# Substitutions in a minibinder against a Mov34/MPN/PAD-1 family protein

The target was a Mov34/MPN/PAD-1 family protein from Gammaproteobacteria.

Target sequence: MQELVLVAEDGTKVLIEAGALSPTLKYRQFETSSKEAGGILIGEYRGDDLRILSVTEPGELDQRSRCRFSRRSPHHQEAANKAWLSSDSIQTHIGDWHTHPQDYPLPSFLDYREWRKKLPQRPMLLVILGRKANWYGMWNGEVFINVTEYEY

Starting binder sequence: MAKDKPLTEEEKVRILTEFLKSMLKAYEKYKETGDEEELERLLEKAKEKLIKKYVEGGEFSEKELRKFFAKIEKLLAKMKKKGGLFGPTVLDL

A model of the two together, with the target as the first chain:
């Protein structure tokens, strides 16, 4: 996959490395029986900016249905820990992703409520994969802000 | 077996995962109280409890555990931001 640059309302830039989101594509909910999927984003802070390097995929203990994904598997945390230890704290949990069964997804009220409860007090990229497009957003550590894709 | 041999990468990941669970609980209380001294005390208690568990279980040496926790604390200090960053914590575990 091609790299992607996002720009947030506060001027924060996000670089999604080429191939970083590729593992998520197979989970897009193209069929009526498709289950929601999700995981975390792993990457690094570059000053005030974000660099997205990889993702985790659903694990056996995760709860998945057509309209719900709950992250329960320990490998999500273990992947973040491994990246953090091996990079001397440079790489870390830096965002979350999940899928929606819509062409052009938007976060639900429940998505915003759960994120507000669970996200750490630091900048986090949020990704929802739809059938035709992705939704991108940012948690700045306190509130949600809009991001836009940079066109070249 | 559990003498003075260095911790493996898998063992380090496992130990950090258990510690981060305790960090999350301490942070939830800190969000309610704002008491930074209590947060530090709870984290120190969680560290000592986990070291005691592994040493009494014969799994790891105290020296190697304290060396690893010192590294964790150093790395957490490098990530420190106001508002309580908790390293690589994934908060819904």
């Amino acid at each position: 996959m091609q790299e992607l640059v996002l720009v947030a309302e506060d001027g924060t830039k996000v670089l999604i490395e080429a191939g970083a989101l590729s593992p998520t594509l197979k989970y897009r909910q193209f069929e009526t029986s498709s289950k929601e999927a999700g995981g975390i984003l792993i990457g690094e802070y570059r000053g005030d900016d974000l660099r997205i390097l990889s993702v985790t995929e659903p694990g056996e203990l995760d709860q998945r249905s057509r309209c719900r994904f709950s992250r329960r598997s320990p490998h999500h945390q273990e992947a973040a820990n491994k990246a953090w230890l091996s990079s001397d704290s440079i790489q870390t949990h830096i965002g979350d992703w999940h899928t929606h069964p819509q062409d052009y997804p938007l976060p639900s009220f429940l998505d915003y409520r759960e994120w507000r409860k669970k996200l750490p007090q630091r900048p986090m990229l949020l990704v929802i994969l739809g059938r035709k497009a992705n939704w991108y957003g940012m948690w700045n550590g306190e509130v949600f802000i809009n991001v836009t894709e940079y066109e070249y | 077996m559990a003498k003075d041999k260095p911790l493996t990468e898998e063992e380090k990941v496992r130990i950090l995962t258990e510690f981060l669970k305790s960090m999350l609980k301490a942070y939830e209380k800190y969000k309610e109280t704002g008491d930074e001294e209590e947060l530090e005390r709870l984290l120190e208690k969680a560290k000592e409890k986990l070291i005691k568990k592994y040493v009494e279980g014969g799994e790891f040496s105290e020296k190697e555990l304290r060396k690893f926790f010192a590294k964790i604390e150093k790395l957490l200090a490098k990530m420190k931001k106001k508002g309580g960053l908790f390293g690589p914590t994934v908060l819904d575990l």

All structures and outcomes here were predicted by computation, and none was tested experimentally.

## Step 1: K78L and V90Q

The starting binder, the first template, received two substitutions. K78, in helix 3, had grazed target D88 and S89. V90, in the C-terminal loop, had nestled against target I40, R71, Q77 and H93, with a backbone hydrogen bond to Q77.

The modelled interaction became much weaker, and the pair was dropped. The variant could not be placed reliably on the target. A polar glutamine may have suited the valine's site poorly, but the two effects could not be separated.

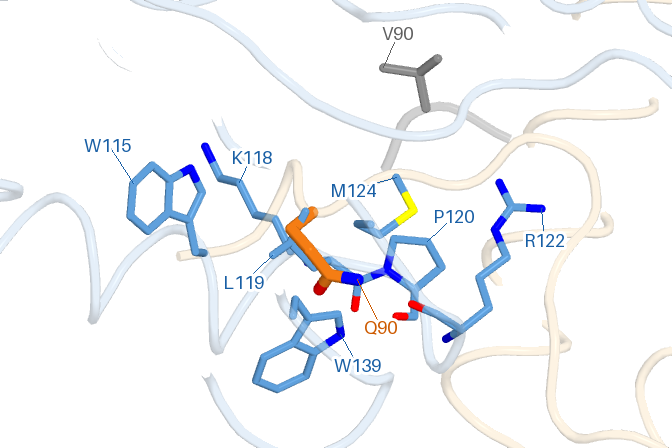
V90Q on the template's pose near target W115, K118, P120 and R122, with the old side chain gray, the new one orange and target residues blue. In every panel, a dashed line is a polar contact in that particular model; the text goes by what most predictions agree on, which may be fewer bonds.

## Step 2: K78F

Binder K78, at the fringe of target D88 and S89, became phenylalanine, this time with V90 intact.

The predicted effect was strongly negative, with no dependable binding arrangement, so lysine stayed. Its light contacts hardly explained so large a loss, although a positive charge may have suited the vicinity of acidic D88 better than a hydrophobic group did.

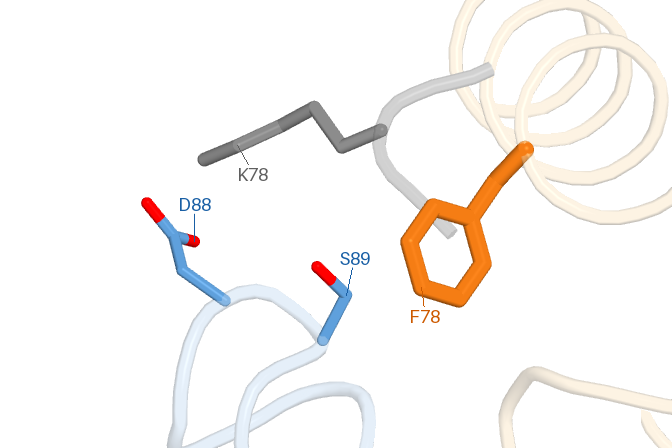
K78F on the template's pose, beside target D88 and S89.

## Step 3: D92Y

Tyrosine replaced binder D92, a loop residue that had rested against target R71 and K118 and formed a salt bridge with R71.

The modelled interaction was essentially unchanged, and the template was retained. Y92 only brushed those two residues, while binder P88 gained a backbone-to-backbone hydrogen bond with target H93. Either the salt bridge contributed little or the new bond offset its loss.

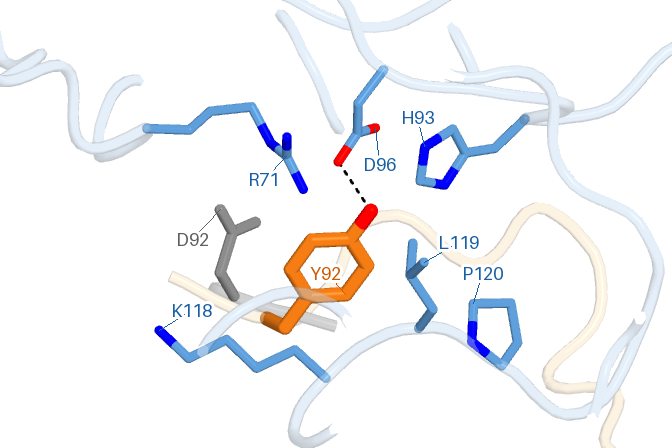
D92Y with target R71, H93 and K118.

## Step 4: L91E

Binder L91, which had lain against target K118 and P120, was exchanged for glutamate.

The predicted effect was neutral, and the substitution was not kept. E91 still touched K118 and added a backbone hydrogen bond to target R71. Binder V90 reached target H76, while binder D92 traded its salt bridge for contact with target R72 and a backbone hydrogen bond to K118. These changes apparently balanced out.

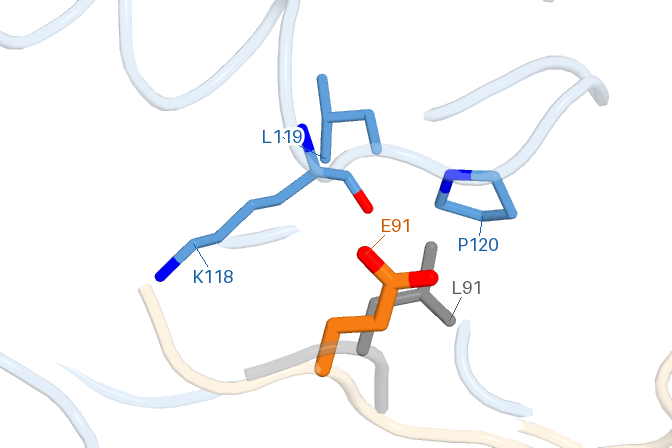
L91E with target K118, L119 and P120.

## Step 5: L85G

This substitution removed the side chain of binder L85, a loop residue that had leaned on target R122.

A far weaker modelled interaction followed, and leucine was retained. No trustworthy pose emerged. Glycine probably both gave up the contact with the arginine and loosened the loop, making it costlier to order against the target.

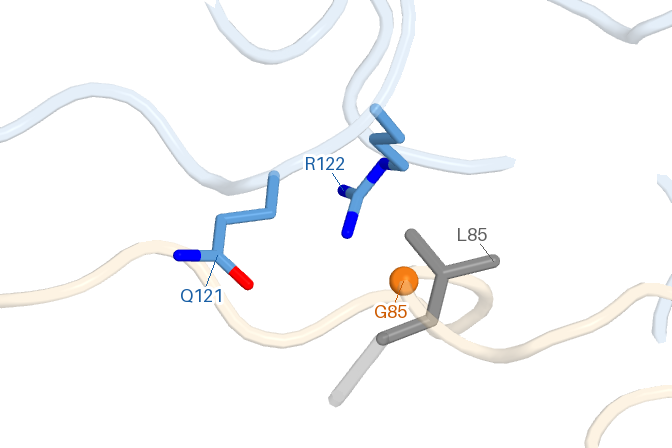
Binder L85G with target Q121 and R122.

## Step 6: L75Y

In helix 3, binder L75 had sat against target W84, D88 and S89. It was changed to tyrosine.

The predicted effect was large and negative, leaving the template as it was. The binder's position became too uncertain for contacts to be assigned. The longer, rigid aromatic side chain may not have fitted the space that leucine occupied beside W84.

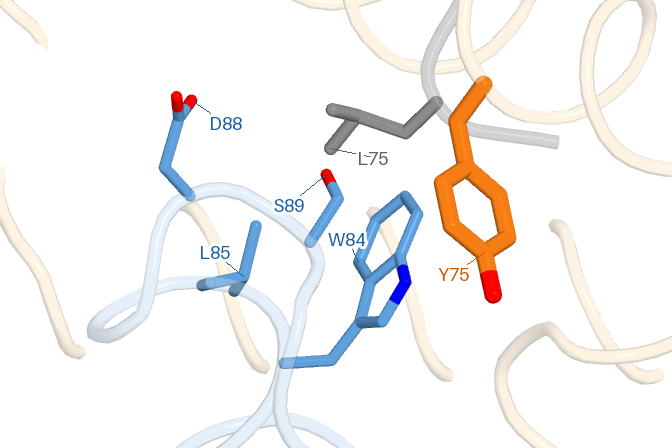
L75Y with target W84, L85, D88 and S89.

## Step 7: L91P

Proline took the place of binder L91, the loop's contact with target K118 and P120.

The modelled interaction grew stronger, and this variant became the template. P91 touched K118 and made a backbone hydrogen bond to target R71. Binder D92 lost its salt bridge but gained contact with target R72 and a backbone hydrogen bond to K118, and binder L93 met R71. Glutamate had produced many of the same contacts without benefit, so proline's advantage may have come from its ring holding the backbone in a suitable shape.

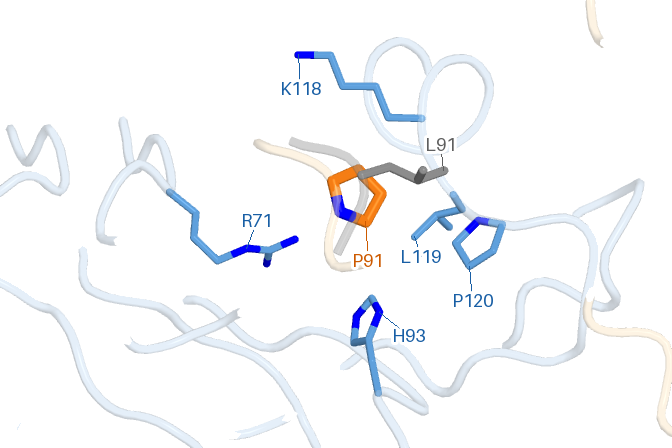
L91P with target R71, H93, K118 and P120.

## Step 8: L93Y

In the new template, the binder's terminal L93 lay against target R71, E114, W115 and K118. Tyrosine was substituted for it.

There was no appreciable predicted effect, so leucine stayed. Y93 kept the first three contacts and formed hydrogen bonds with target D111 and, through backbone atoms, R71 and R72. The added bonds may only have repaid the cost of taking polar groups out of water.

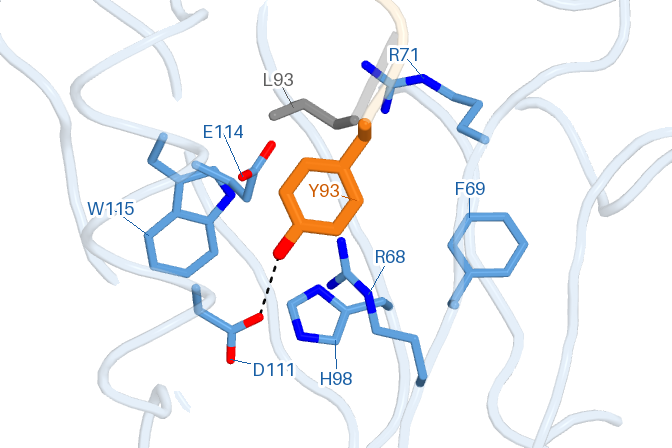
L93Y with target R71, D111, E114 and W115.

## Step 9: L75Q and L93Y

Two binder leucines changed together. L75 had touched target W84, D88 and S89, and L93 had touched target R71, E114, W115 and K118.

The modelled interaction weakened, and neither substitution was kept. Q75 still met W84 and hydrogen-bonded to S89, Y93 made most of its step 8 contacts, and binder D92 lost its backbone bond to K118. Since L93Y alone had been neutral, glutamine was the likelier cause. Together with step 6, this suggested that position 75 needed both leucine's size and its nonpolar character.

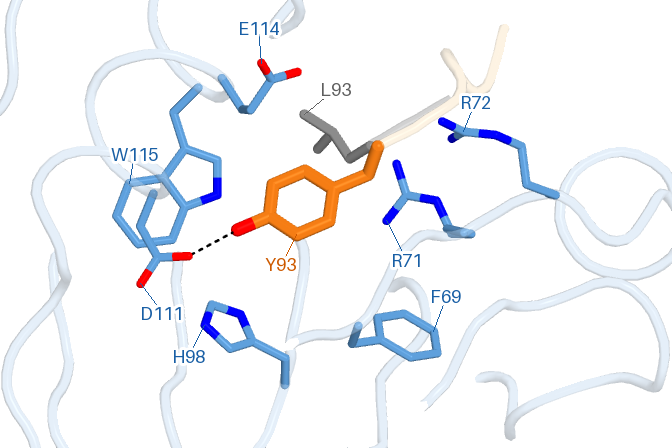
L93Y in the double variant, with target R71, D111, E114 and W115.

## Step 10: L93E

Glutamate was placed at binder position 93, where leucine had contacted target R71, E114, W115 and K118.

The predicted effect was negative, and the variant was set aside. E93 made backbone hydrogen bonds with R71 and K118 but lost the leucine's packing, and binder D92 parted from target R72. Unlike leucine or tyrosine, a carboxylate probably offered little to W115 and may have been repelled by E114.

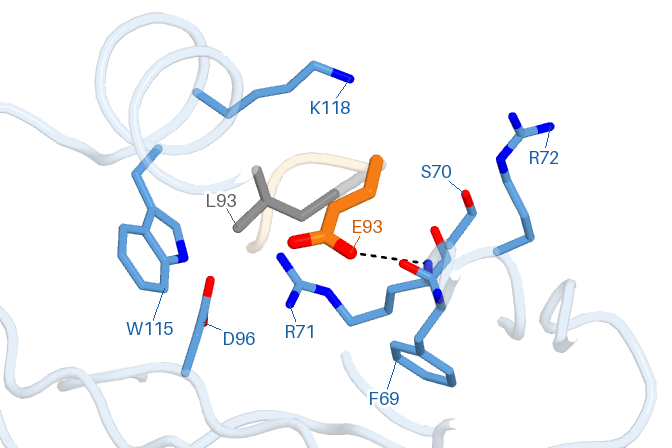
L93E with target R71, R72, W115 and K118.

## Step 11: T89R

Binder T89, a loop residue with a backbone hydrogen bond to target H93, became arginine.

The modelled interaction held about level, and the template did not change. R89 only skimmed target Q77 and H93, while binder P91 gained contact with H93. The side chain at position 89 seemed to matter little.

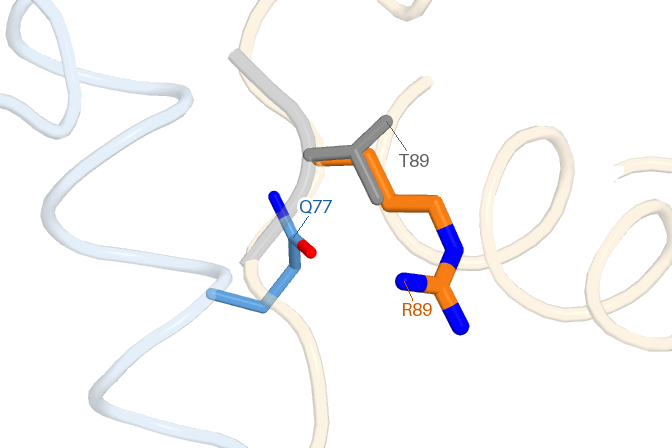
T89R beside target Q77.

## Step 12: K82R and G84L

These substitutions lay where helix 3 gave way to the loop. Binder K82 had made no lasting contact with the target, and binder G84 had just reached target R122.

The modelled interaction became much stronger, and both entered the template. R82 hydrogen-bonded to the backbone of target S89, and L84 settled against target Y45. Elsewhere, binder V13 gained a backbone hydrogen bond to target N81, binder K31 met target Q121, and binder K78 formed a salt bridge with target D88. Covering the tyrosine ring with leucine plausibly helped, but neither substitution was tested alone.

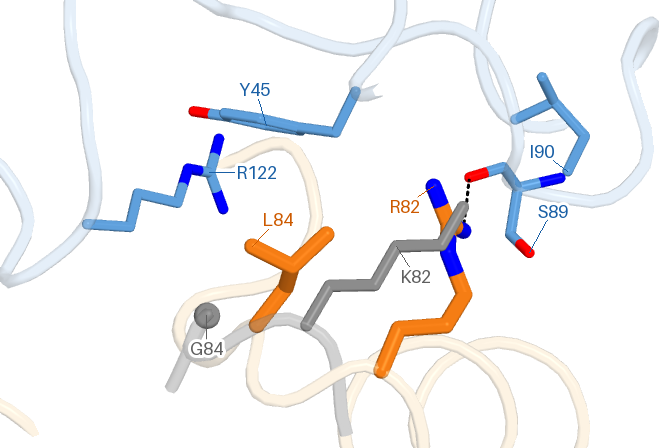
Binder K82R and G84L with target Y45, S89, I90 and R122.

## Step 13: R82F and F86R

Binder R82, which had bonded to the backbone of target S89, became phenylalanine. Binder F86, which had covered target P120 and Q121, became arginine.

Their joint predicted effect was sharply negative, and both were discarded. No reliable complex was obtained. Phenylalanine could not supply the side-chain hydrogen bond at 82, while arginine at 86 removed an aromatic contact and perhaps put positive charge near target R122. Either could have been responsible.

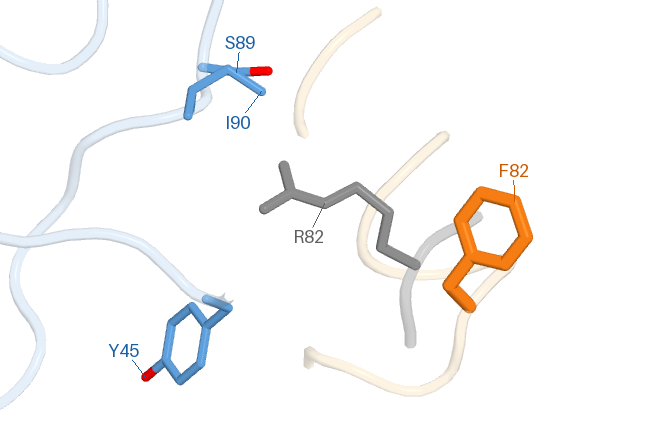
R82F on the template's pose, with target Y45, S89 and I90.

## Step 14: K12Q

In helix 1, glutamine replaced binder K12, which had made only glancing contact with target L85.

This left the modelled interaction much as it was, and lysine was retained. Q12 touched L85 just as lightly, suggesting a position too peripheral for the charge to count.

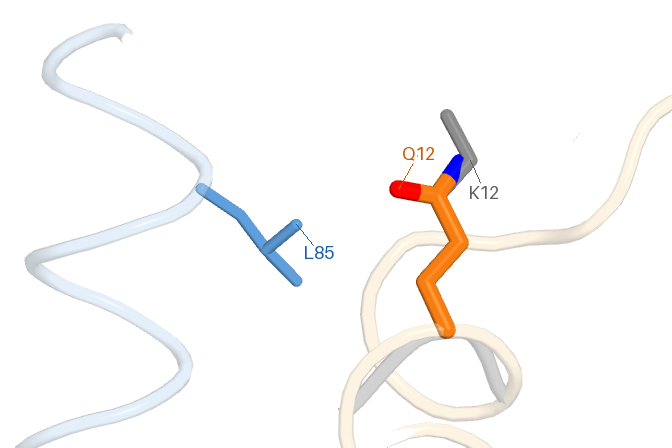
K12Q beside target L85.

## Step 15: L20S

Further along helix 1, binder L20 had scarcely touched target Q77 and N81. It was changed to serine.

The predicted effect was positive, and S20 joined the template. It fitted against Q77 and hydrogen-bonded to N81. Binder T17 and I72 gained contacts with target E78 and W84, respectively, and binder K71 replaced K78 in the salt bridge to target D88. The hydrogen bonds that binder V13 and R82 had gained in step 12 were lost. A small hydroxyl side chain probably suited the two target amides better and may have let the helices settle differently.

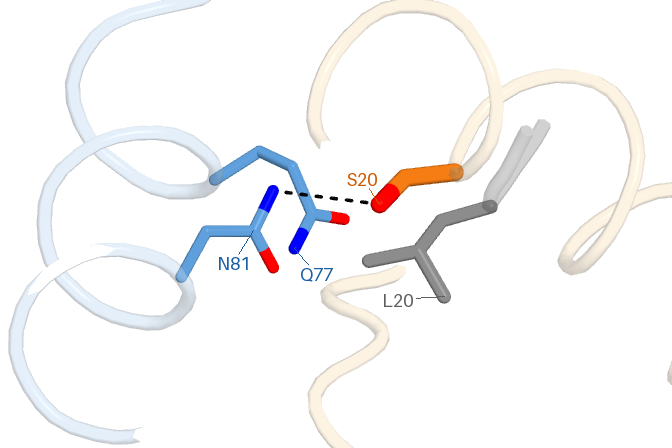
L20S with target Q77 and N81.

## Step 16: R82G

Glycine replaced binder R82, which in this template hydrogen-bonded to the backbone of target Y45.

The modelled interaction barely moved, so arginine remained. G82 had no persistent target contact, while binder L84 gained one with target R122. The arginine appeared dispensable here, which pointed indirectly to G84L as the more useful substitution in step 12.

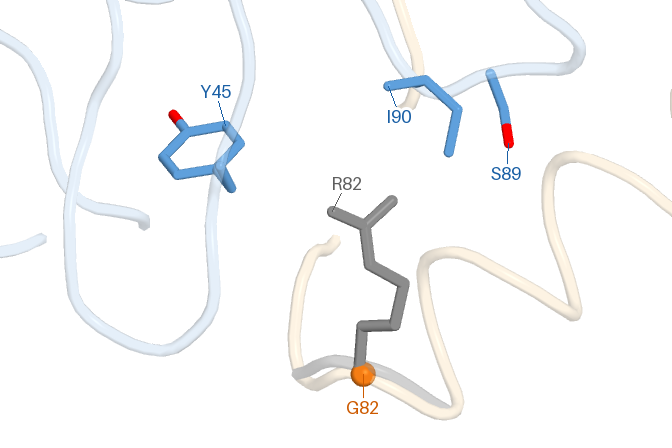
R82G with target Y45, S89 and I90.

## The final design and what the target favors

The best design was the template from step 15, carrying L20S, K82R, G84L and L91P. Its modelled interaction was much stronger than the starting binder's, and its interface was predicted with confidence.

Final binder sequence: MAKDKPLTEEEKVRILTEFSKSMLKAYEKYKETGDEEELERLLEKAKEKLIKKYVEGGEFSEKELRKFFAKIEKLLAKMKKRGLLFGPTVPDL

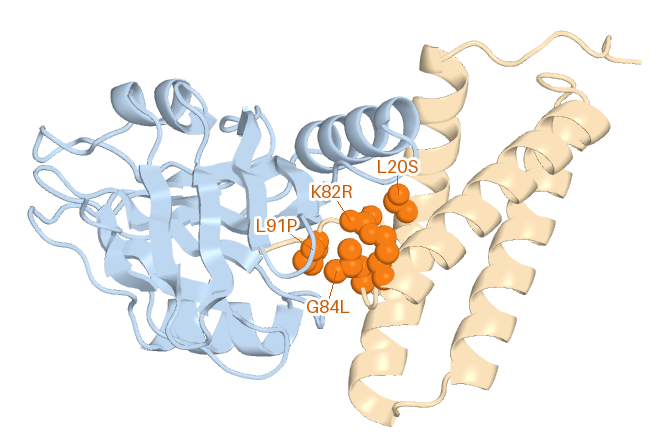
The whole final complex, with the target pale blue, the binder pale orange and side chains that differ from the start as orange spheres.

On the binder's helices, the predictions favored hydrophobic side chains over target W84 and L85, supplied by L16, F68, I72, L75, L76 and M79, though only L75 was varied. Polar partners bordered this patch: small hydroxyl residues at binder 17 and 20 for target Q77 and N81, and lysines at binder 71 and 78 near target D88.

In the binder's loop, they favored L84 against target Y45, L85 beside target R122, proline at 91, and leucine or tyrosine at 93 by target W115. Binder F86 and V90 supplied further nonpolar contacts, although each was changed only within a pair. Backbone hydrogen bonds ran along most of this loop, and binder positions 12, 89 and 92 tolerated the one substitution tried at each.

The predictions argued against tyrosine or glutamine at binder 75, phenylalanine at 78, glycine at 85 and glutamate at 93, as well as the pairs K78L with V90Q and R82F with F86R. Overall, they favored well-fitted side chains and a restrained loop, and extra hydrogen bonds alone did not ensure a stronger modelled interaction.